The starting design is an 88-residue helical minibinder that lies against its target, ribosomal RNA large subunit methyltransferase H from the Patescibacteria group, mainly through its third and fifth helices.

Target sequence: MDIRLICVGRLKENHWSGAQKEYLKRLRPYLRLKVEEVEAEPISRTVPPEESKRRESERLSDRLTDDELIVVLDRRGDRLPSGDFARFLRQEGEPGRRLTFVVGGTTGLSDELLARSQKKISLSEMTFPHELARVILLEQLYRAMTILTGKRYHY

Starting design: SKAAETAKELRRLVKKGDFEAALKLLEKAIAEKISLPHGVSVEALQLAAETADSGSSSGSSSGSKFFKSDKNFFRFFEIATFLMYKDQ

Modelled complex:
Amino acid sequence: MDIRLICVGRLKENHWSGAQKEYLKRLRPYLRLKVEEVEAEPISRTVPPEESKRRESERLSDRLTDDELIVVLDRRGDRLPSGDFARFLRQEGEPGRRLTFVVGGTTGLSDELLARSQKKISLSEMTFPHELARVILLEQLYRAMTILTGKRYHY
Amino acid sequence: SKAAETAKELRRLVKKGDFEAALKLLEKAIAEKISLPHGVSVEALQLAAETADSGSSSGSSSGSKFFKSDKNFFRFFEIATFLMYKDQ
């Protein structure tokens, strides 16, 4: 299974980067996983929220191709329990098509990028910082692989 | 209800900065198959992350010390995310 994760911003060298490293390590036996980062465009006096969203979404879109299944993280997307997420990955990932997860910044994703996606998934109705959203997604990917292979995970 | 009492205690512990006790309560909830509201687990994880990031959570120097160990943060993170996304 070939999975790609494209995110706005980078992780500091702290517990977030430590968690990412651990899940990437645990995921290596199950799938090919690449994490890519695009530059954030922070909101400022000269960069209003809509411009930040536009610039970040353009950077994300420039990394996408037509031969991948694009899954966006968006509050309005489907909330999937871990079992449903695992079934989604099996159904869409087993044919050998690359699944690409897109994690936006603080301002979210443009309507153009959302319209380009084949699936929208919600982690919560509440907004998470991008670091937390990325690491939650990685944990859920690992949990999904344990479900699909019957490996025991603590819970 | 037992779920409501557990949710209330979890909120109290995390707001107090007692993440060691909060972790034990979460472990107990899993062992006893207590269902927690999604929002309670989200709140607990957000406060844990804020405490780990800054150590500036008001009145919670013990919480910052607890999360100095990446093992403790990682364990808390995994339990919270399990509860947030488990089947209904």
């Amino acid at each position: 299974m070939d999975i790609r994760l494209i995110c706005v911003g980078r992780l500091k060298e702290n517990h977030w980067s430590g968690a990412q490293k651990e899940y990437l390590k645990r995921l290596r036996p199950y799938l090919r996983l690449k994490v890519e980062e695009v530059e954030a465009e922070p909101i400022s006096r000269t960069v209003p929220p809509e411009e930040s969203k536009r610039r970040e979404s353009e950077r994300l879109s420039d990394r996408l191709t037509d031969d991948e299944l694009i899954v966006v993280l968006d509050r309005r997307g489907d909330r999937l329990p871990s079992g449903d997420f695992a079934r989604f990955l099996r159904q869409e990932g087993e044919p050998g098509r690359r699944l690409t997860f897109v994690v936006g910044g603080t301002t979210g994703l443009s309507d153009e990028l959302l319209a380009r996606s084949q699936k929208k998934i919600s982690l919560s109705e509440m907004t998470f910082p991008h670091e937390l959203a990325r690491v939650i997604l990685l944990e859920q990917l690992y949990r999904a692989m344990t479900i699909l292979t019957g490996k025991r995970y603590h819970y | 209800s037992k779920a409501a009492e557990t949710a209330k205690e979890l909120r109290r512990l995390v707001k107090k900065g007692d993440f060691e006790a909060a972790l034990k309560l979460l472990e107990k909830a899993i062992a006893e198959k207590i269902s927690l509201p999604h929002g309670v687990s989200v709140e607990a994880l957000q406060l844990a992350a804020e405490t780990a990031d800054s150590g500036s959570s008001s009145g919670s120097s013990s919480g910052s010390k607890f999360f100095k160990s990446d093992k403790n943060f990682f364990r808390f993170f995994e339990i919270a995310t399990f509860l947030m996304y488990k089947d209904q």

All structures and binding effects here come from computation, and none is measured.

Helix 5 supplies a row of aromatic side chains. Binder F73 rests on target H15 and W16, F74 lies along the target helix from A19 to R26, and F77 sits among target Y23, L132, V135, I136 and E139. Further along, binder F82 meets target R143 and Y155, while Y85 reaches target L123, I136 and Q140. Amid these rings, binder E78 forms a salt bridge with target R26. Helix 3 runs from target S124, M126 and F128 to H15 and W16.

Each design is compared with the parent, meaning the best design so far, and its replacements are kept only if it improves on that parent.

## Design 1: F73R+F77W

With F73R+F77W, predicted binding is greatly weakened relative to the parent. Both replacements are in helix 5. Arginine puts a flexible, charged chain where a ring lay on target H15 and W16, and tryptophan adds bulk beside target L132, V135 and I136. The complex cannot be modelled reliably, so the new contacts are unknown and either change could be responsible.

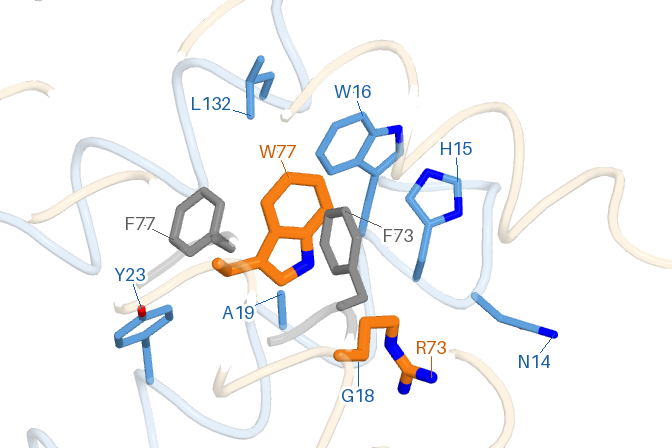
F73R+F77W near target H15, W16, Y23 and L132, with old side chains gray, new ones orange and target residues blue. Only one of the repeated predictions is pictured each time, with dashes for its possible hydrogen bonds; the text follows the consensus of the predictions, so the two can differ.

## Design 2: D70E+F73N

D70E+F73N seems to diminish predicted affinity. In helix 5, D70 only grazes target H15, and E70 finds no lasting partner. Binder N73 stays against H15 and hydrogen-bonds to its backbone, but gives up the contact with target W16. Binder F77 also loses target Y23 and V135. Although some contacts appear elsewhere, a small amide is probably a poor substitute for a broad nonpolar ring.

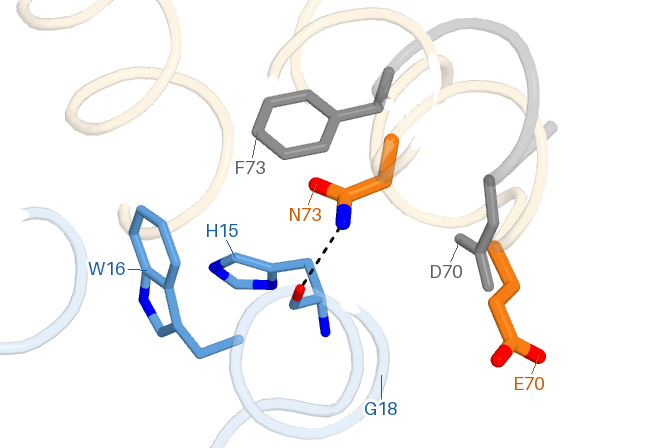
D70E+F73N beside target H15, W16 and G18.

## Design 3: F82V+K86Y

The F82V+K86Y variant is predicted to be about as good a binder as the parent. Near the end of helix 5, valine keeps the contact with target Y155 and trades R143 for Y153. Binder K86 merely brushes target P81, and Y86 has no stable contact. Position 82 thus appears to tolerate a smaller hydrophobic residue, at least in this pairing. Neither replacement is kept.

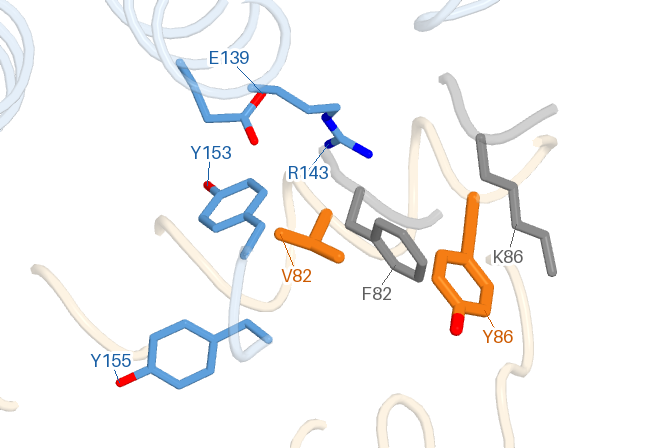
F82V+K86Y, shown with target E139, R143, Y153 and Y155.

## Design 4: F73T+F82D

For F73T+F82D, the prediction is much weaker binding than the parent's. Helix 5 loses the ring on target H15 and W16 and the ring on target R143 and Y155, and no dependable pose emerges. Aspartate might seem a natural partner for R143, but burying a carboxylate means stripping away its water. That cost, the lost packing or both may explain the result.

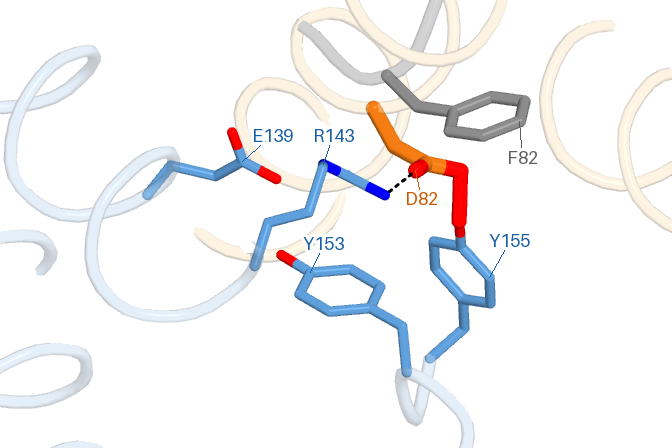
F82D among target E139, R143, Y153 and Y155.

## Design 5: F73H

F73H seems to diminish predicted affinity sharply. Because it comes alone, it shows that this helix 5 position matters in itself. Histidine keeps a flat ring but is smaller and more polar than phenylalanine, which may suit the surface of target H15 and W16 less well. There is no trustworthy placement of the binder against which to check that inference.

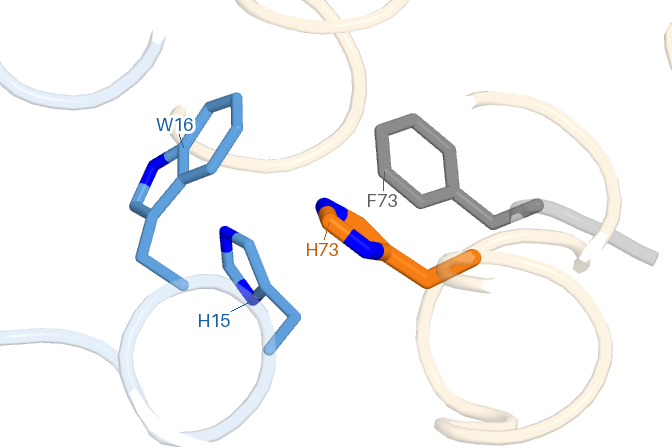
F73H next to target H15 and W16.

## Design 6: E78W+D87E

The E78W+D87E variant is expected to be a worse binder than the parent. In helix 5, E78 pairs with target R26 and hydrogen-bonds to Y23 and Y153. Tryptophan spreads over target R26, Y142 and Y153 to Y155 and still bonds to Y153, but the salt bridge goes, and binder F82 loses its usual packing. The loop replacement D87E removes only light contact with target P81 to G83. The wider nonpolar contact may not repay the loss of a well-placed charge.

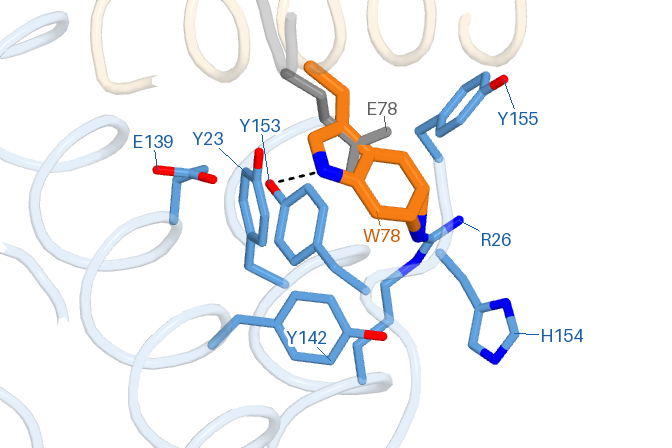
E78W with target Y23, R26, Y142, Y153 and Y155.

## Design 7: E78F+M84L

With E78F+M84L, computed binding falls far below the parent's. Both sites are in helix 5. Phenylalanine can supply neither the charge that meets target R26 nor the hydrogen bonds to the nearby tyrosines, and leucine puts a branched chain where methionine lay on target F128. Losing E78 is a plausible cause, as in design 6, but the pose is uncertain and M84L may contribute.

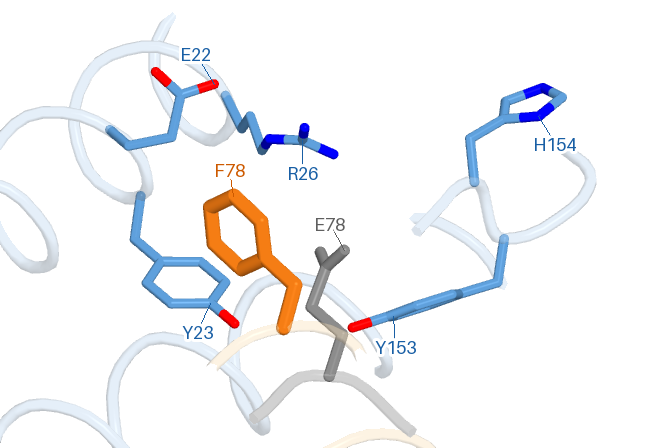
E78F near target E22, Y23, R26, Y153 and H154.

## Design 8: F73Y

F73Y seems to reduce modelled affinity greatly. Tyrosine adds only a hydroxyl, yet the ring now touches target H15 without W16, and further along helix 5, binder E78 loses its hydrogen bonds to target Y23 and Y153. Taken with F73H, this suggests that aromaticity is not enough: the site seems to prefer the size and wholly nonpolar ring of phenylalanine.

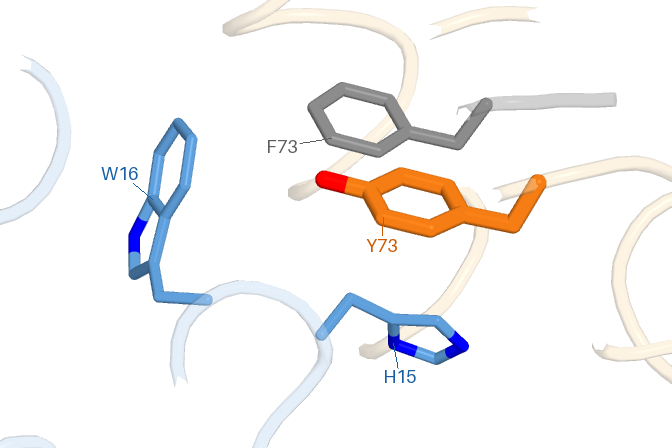
F73Y beside target H15 and W16.

## Design 9: Q46N+F74Y

The Q46N+F74Y variant is predicted to be a better binder than the parent. In helix 3, Q46 lay against target F128, whereas the shorter N46 only skims P129 and L132. In helix 5, Y74 keeps target A19 and E22, gives up Y23 and R26, and hydrogen-bonds to the backbone of G18. Binder E78 gains packing with target Y23 and a backbone hydrogen bond to R143. These mixed changes do not reveal which replacement helps. Both pass into the new parent.

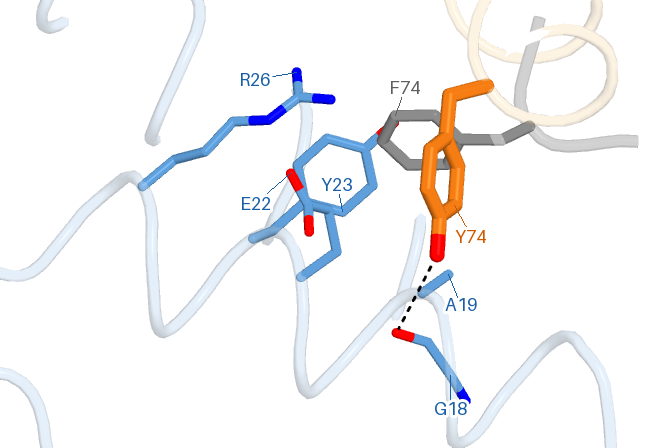
F74Y along target G18, A19, E22, Y23 and R26.

## Design 10: E27I+F67T+Y85S

For E27I+F67T+Y85S, predicted binding is weakened relative to the parent. E27I in helix 2 removes a hydrogen bond to target Y155, while position 67 in helix 4 has no persistent contact either way. In helix 5, Y85 lay against target L123, I136 and Q140 and bonded to S82 and L123, but serine offers only a hydrogen bond to Q140. The binder shifts and picks up contacts around target E13, N14 and G18. Loss of the tyrosine anchor is a likely cause, though it is not isolated.

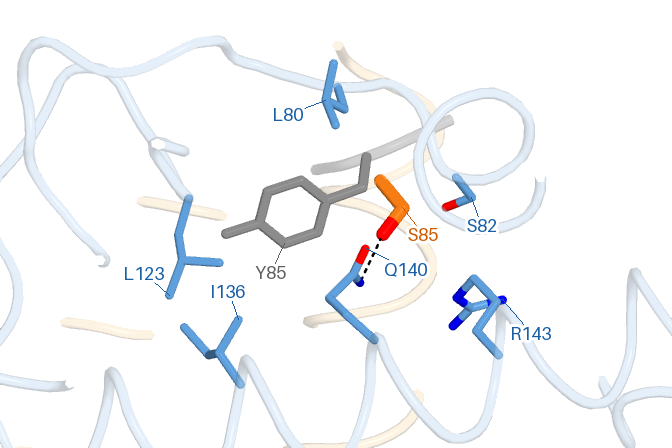
Y85S with target S82, L123, I136, Q140 and R143.

## Design 11: D53Y

D53Y seems to lower predicted affinity. The helix 3 aspartate touches target H15 and hydrogen-bonds to it, whereas tyrosine leans on N14 instead. Binder E78 also loses target Y23 and its salt bridge with R26, although it gains a bond to Y155. A short polar side chain here may help to seat the binder, with effects that reach helix 5.

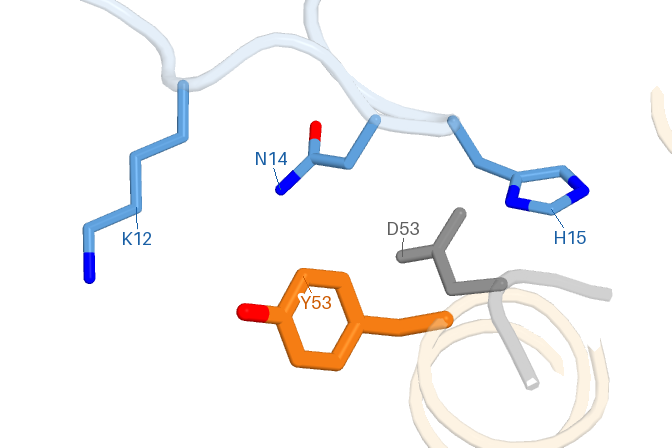
D53Y near target K12, N14 and H15.

## Design 12: G39D

The G39D variant is computed to be a far worse binder than the parent. G39 in helix 3 makes only glancing contact with target M126. The aspartate has no consistent partner, and the binder adopts a different pose. The contacts alone do not explain so large a loss, but the original arrangement may leave no room for a charged side chain.

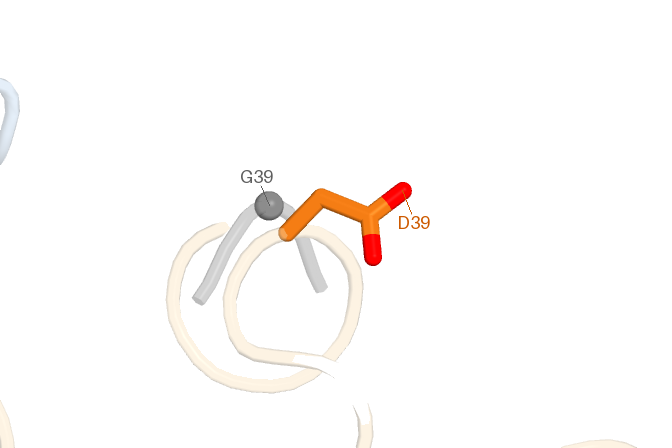
G39D, with the old binder laid onto the new pose and no target residue near enough to draw.

## Design 13: I30L+V42A+S69D

With I30L+V42A+S69D, predicted binding is improved relative to the parent. L30 in helix 2 still meets target Y155, A42 in helix 3 still meets target F128, and loop position 69 remains without a regular partner. Elsewhere, binder N46 gains a hydrogen bond to the backbone of target T127, and binder D70 and Y74 settle against H15, while Y74 and E78 shed some other contacts. The smaller alanine may let helix 3 sit closer, but no single replacement can be credited. All three are carried forward.

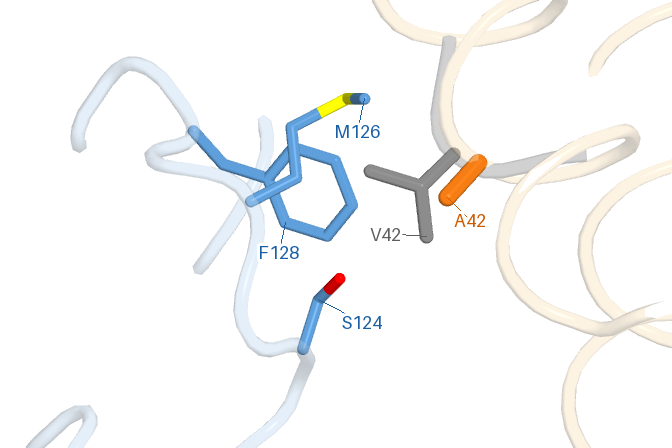
V42A beside target S124, M126 and F128, with the old binder laid onto the new pose.

## Design 14: Y74F

Y74F seems to enhance predicted affinity. In the parent, this helix 5 tyrosine lies on target H15, G18 and A19 and bonds to the H15 backbone. Phenylalanine returns to target A19, E22, Y23 and R26, where packing is apparently worth more than the hydrogen bond. This design becomes the parent. The result also hints that Q46N drove the gain in design 9, although the surrounding sequence has since changed.

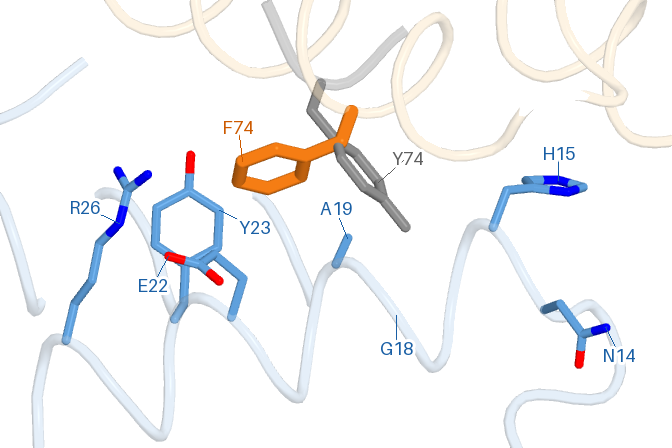
Y74F with target H15, G18, A19, E22, Y23 and R26.

## Design 15: F77W+F82T

The F77W+F82T variant is predicted to be a much worse binder than the parent. In helix 5, W77 keeps target L132, V135 and I136 but exchanges Y23 for W16. Binder T82 contacts target R143 and Y155 but loses Y153. Binder R75 loses its bond to target Y155, and T81 and Y85 lose contacts with target R143. An oversized ring may be displacing the helix, though F77W never appears alone and the polar threonine could share the blame.

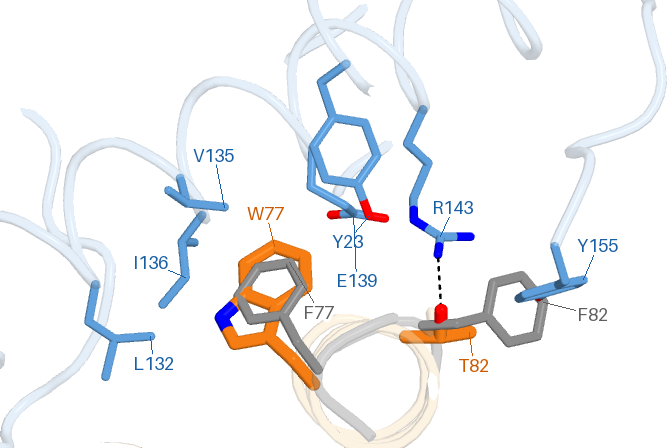
F77W+F82T among target Y23, L132, V135, I136, R143 and Y155.

## The resulting design

Design 14 is the best overall. It differs from the start by I30L+V42A+Q46N+S69D and is predicted to bind far better, with a confidently modelled interface.

Final sequence: SKAAETAKELRRLVKKGDFEAALKLLEKALAEKISLPHGVSAEALNLAAETADSGSSSGSSSGSKFFKDDKNFFRFFEIATFLMYKDQ

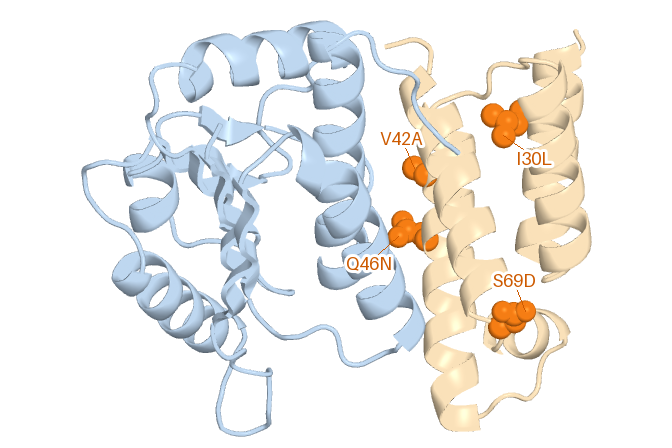
The whole final complex, with the target pale blue, the binder pale orange and side chains that differ from the start as orange spheres.

## What this target wants

The predictions favor a binder whose helix 5 presents phenylalanine at 73 for target H15 and W16, and at 74 for target A19, E22, Y23 and R26. Single replacements support both choices. Combined replacements suggest keeping binder F77 on the hydrophobic patch around target V135, E78 opposite target R26, and Y85 near target L123 and Q140. Binder position 82 seems to accept either phenylalanine or valine.

On helix 3, the favored residues are compact: glycine at 39, aspartate at 53 for target H15 and, less certainly, alanine at 42 and asparagine at 46 against the target loop from M126 to F128.

The predictions argue against polar side chains at binder position 73, even aromatic ones, and against aspartate at 39 or tyrosine at 53. More tentatively, they also disfavor tryptophan at 77, an aromatic ring at 78, and small polar residues at 82 or 85.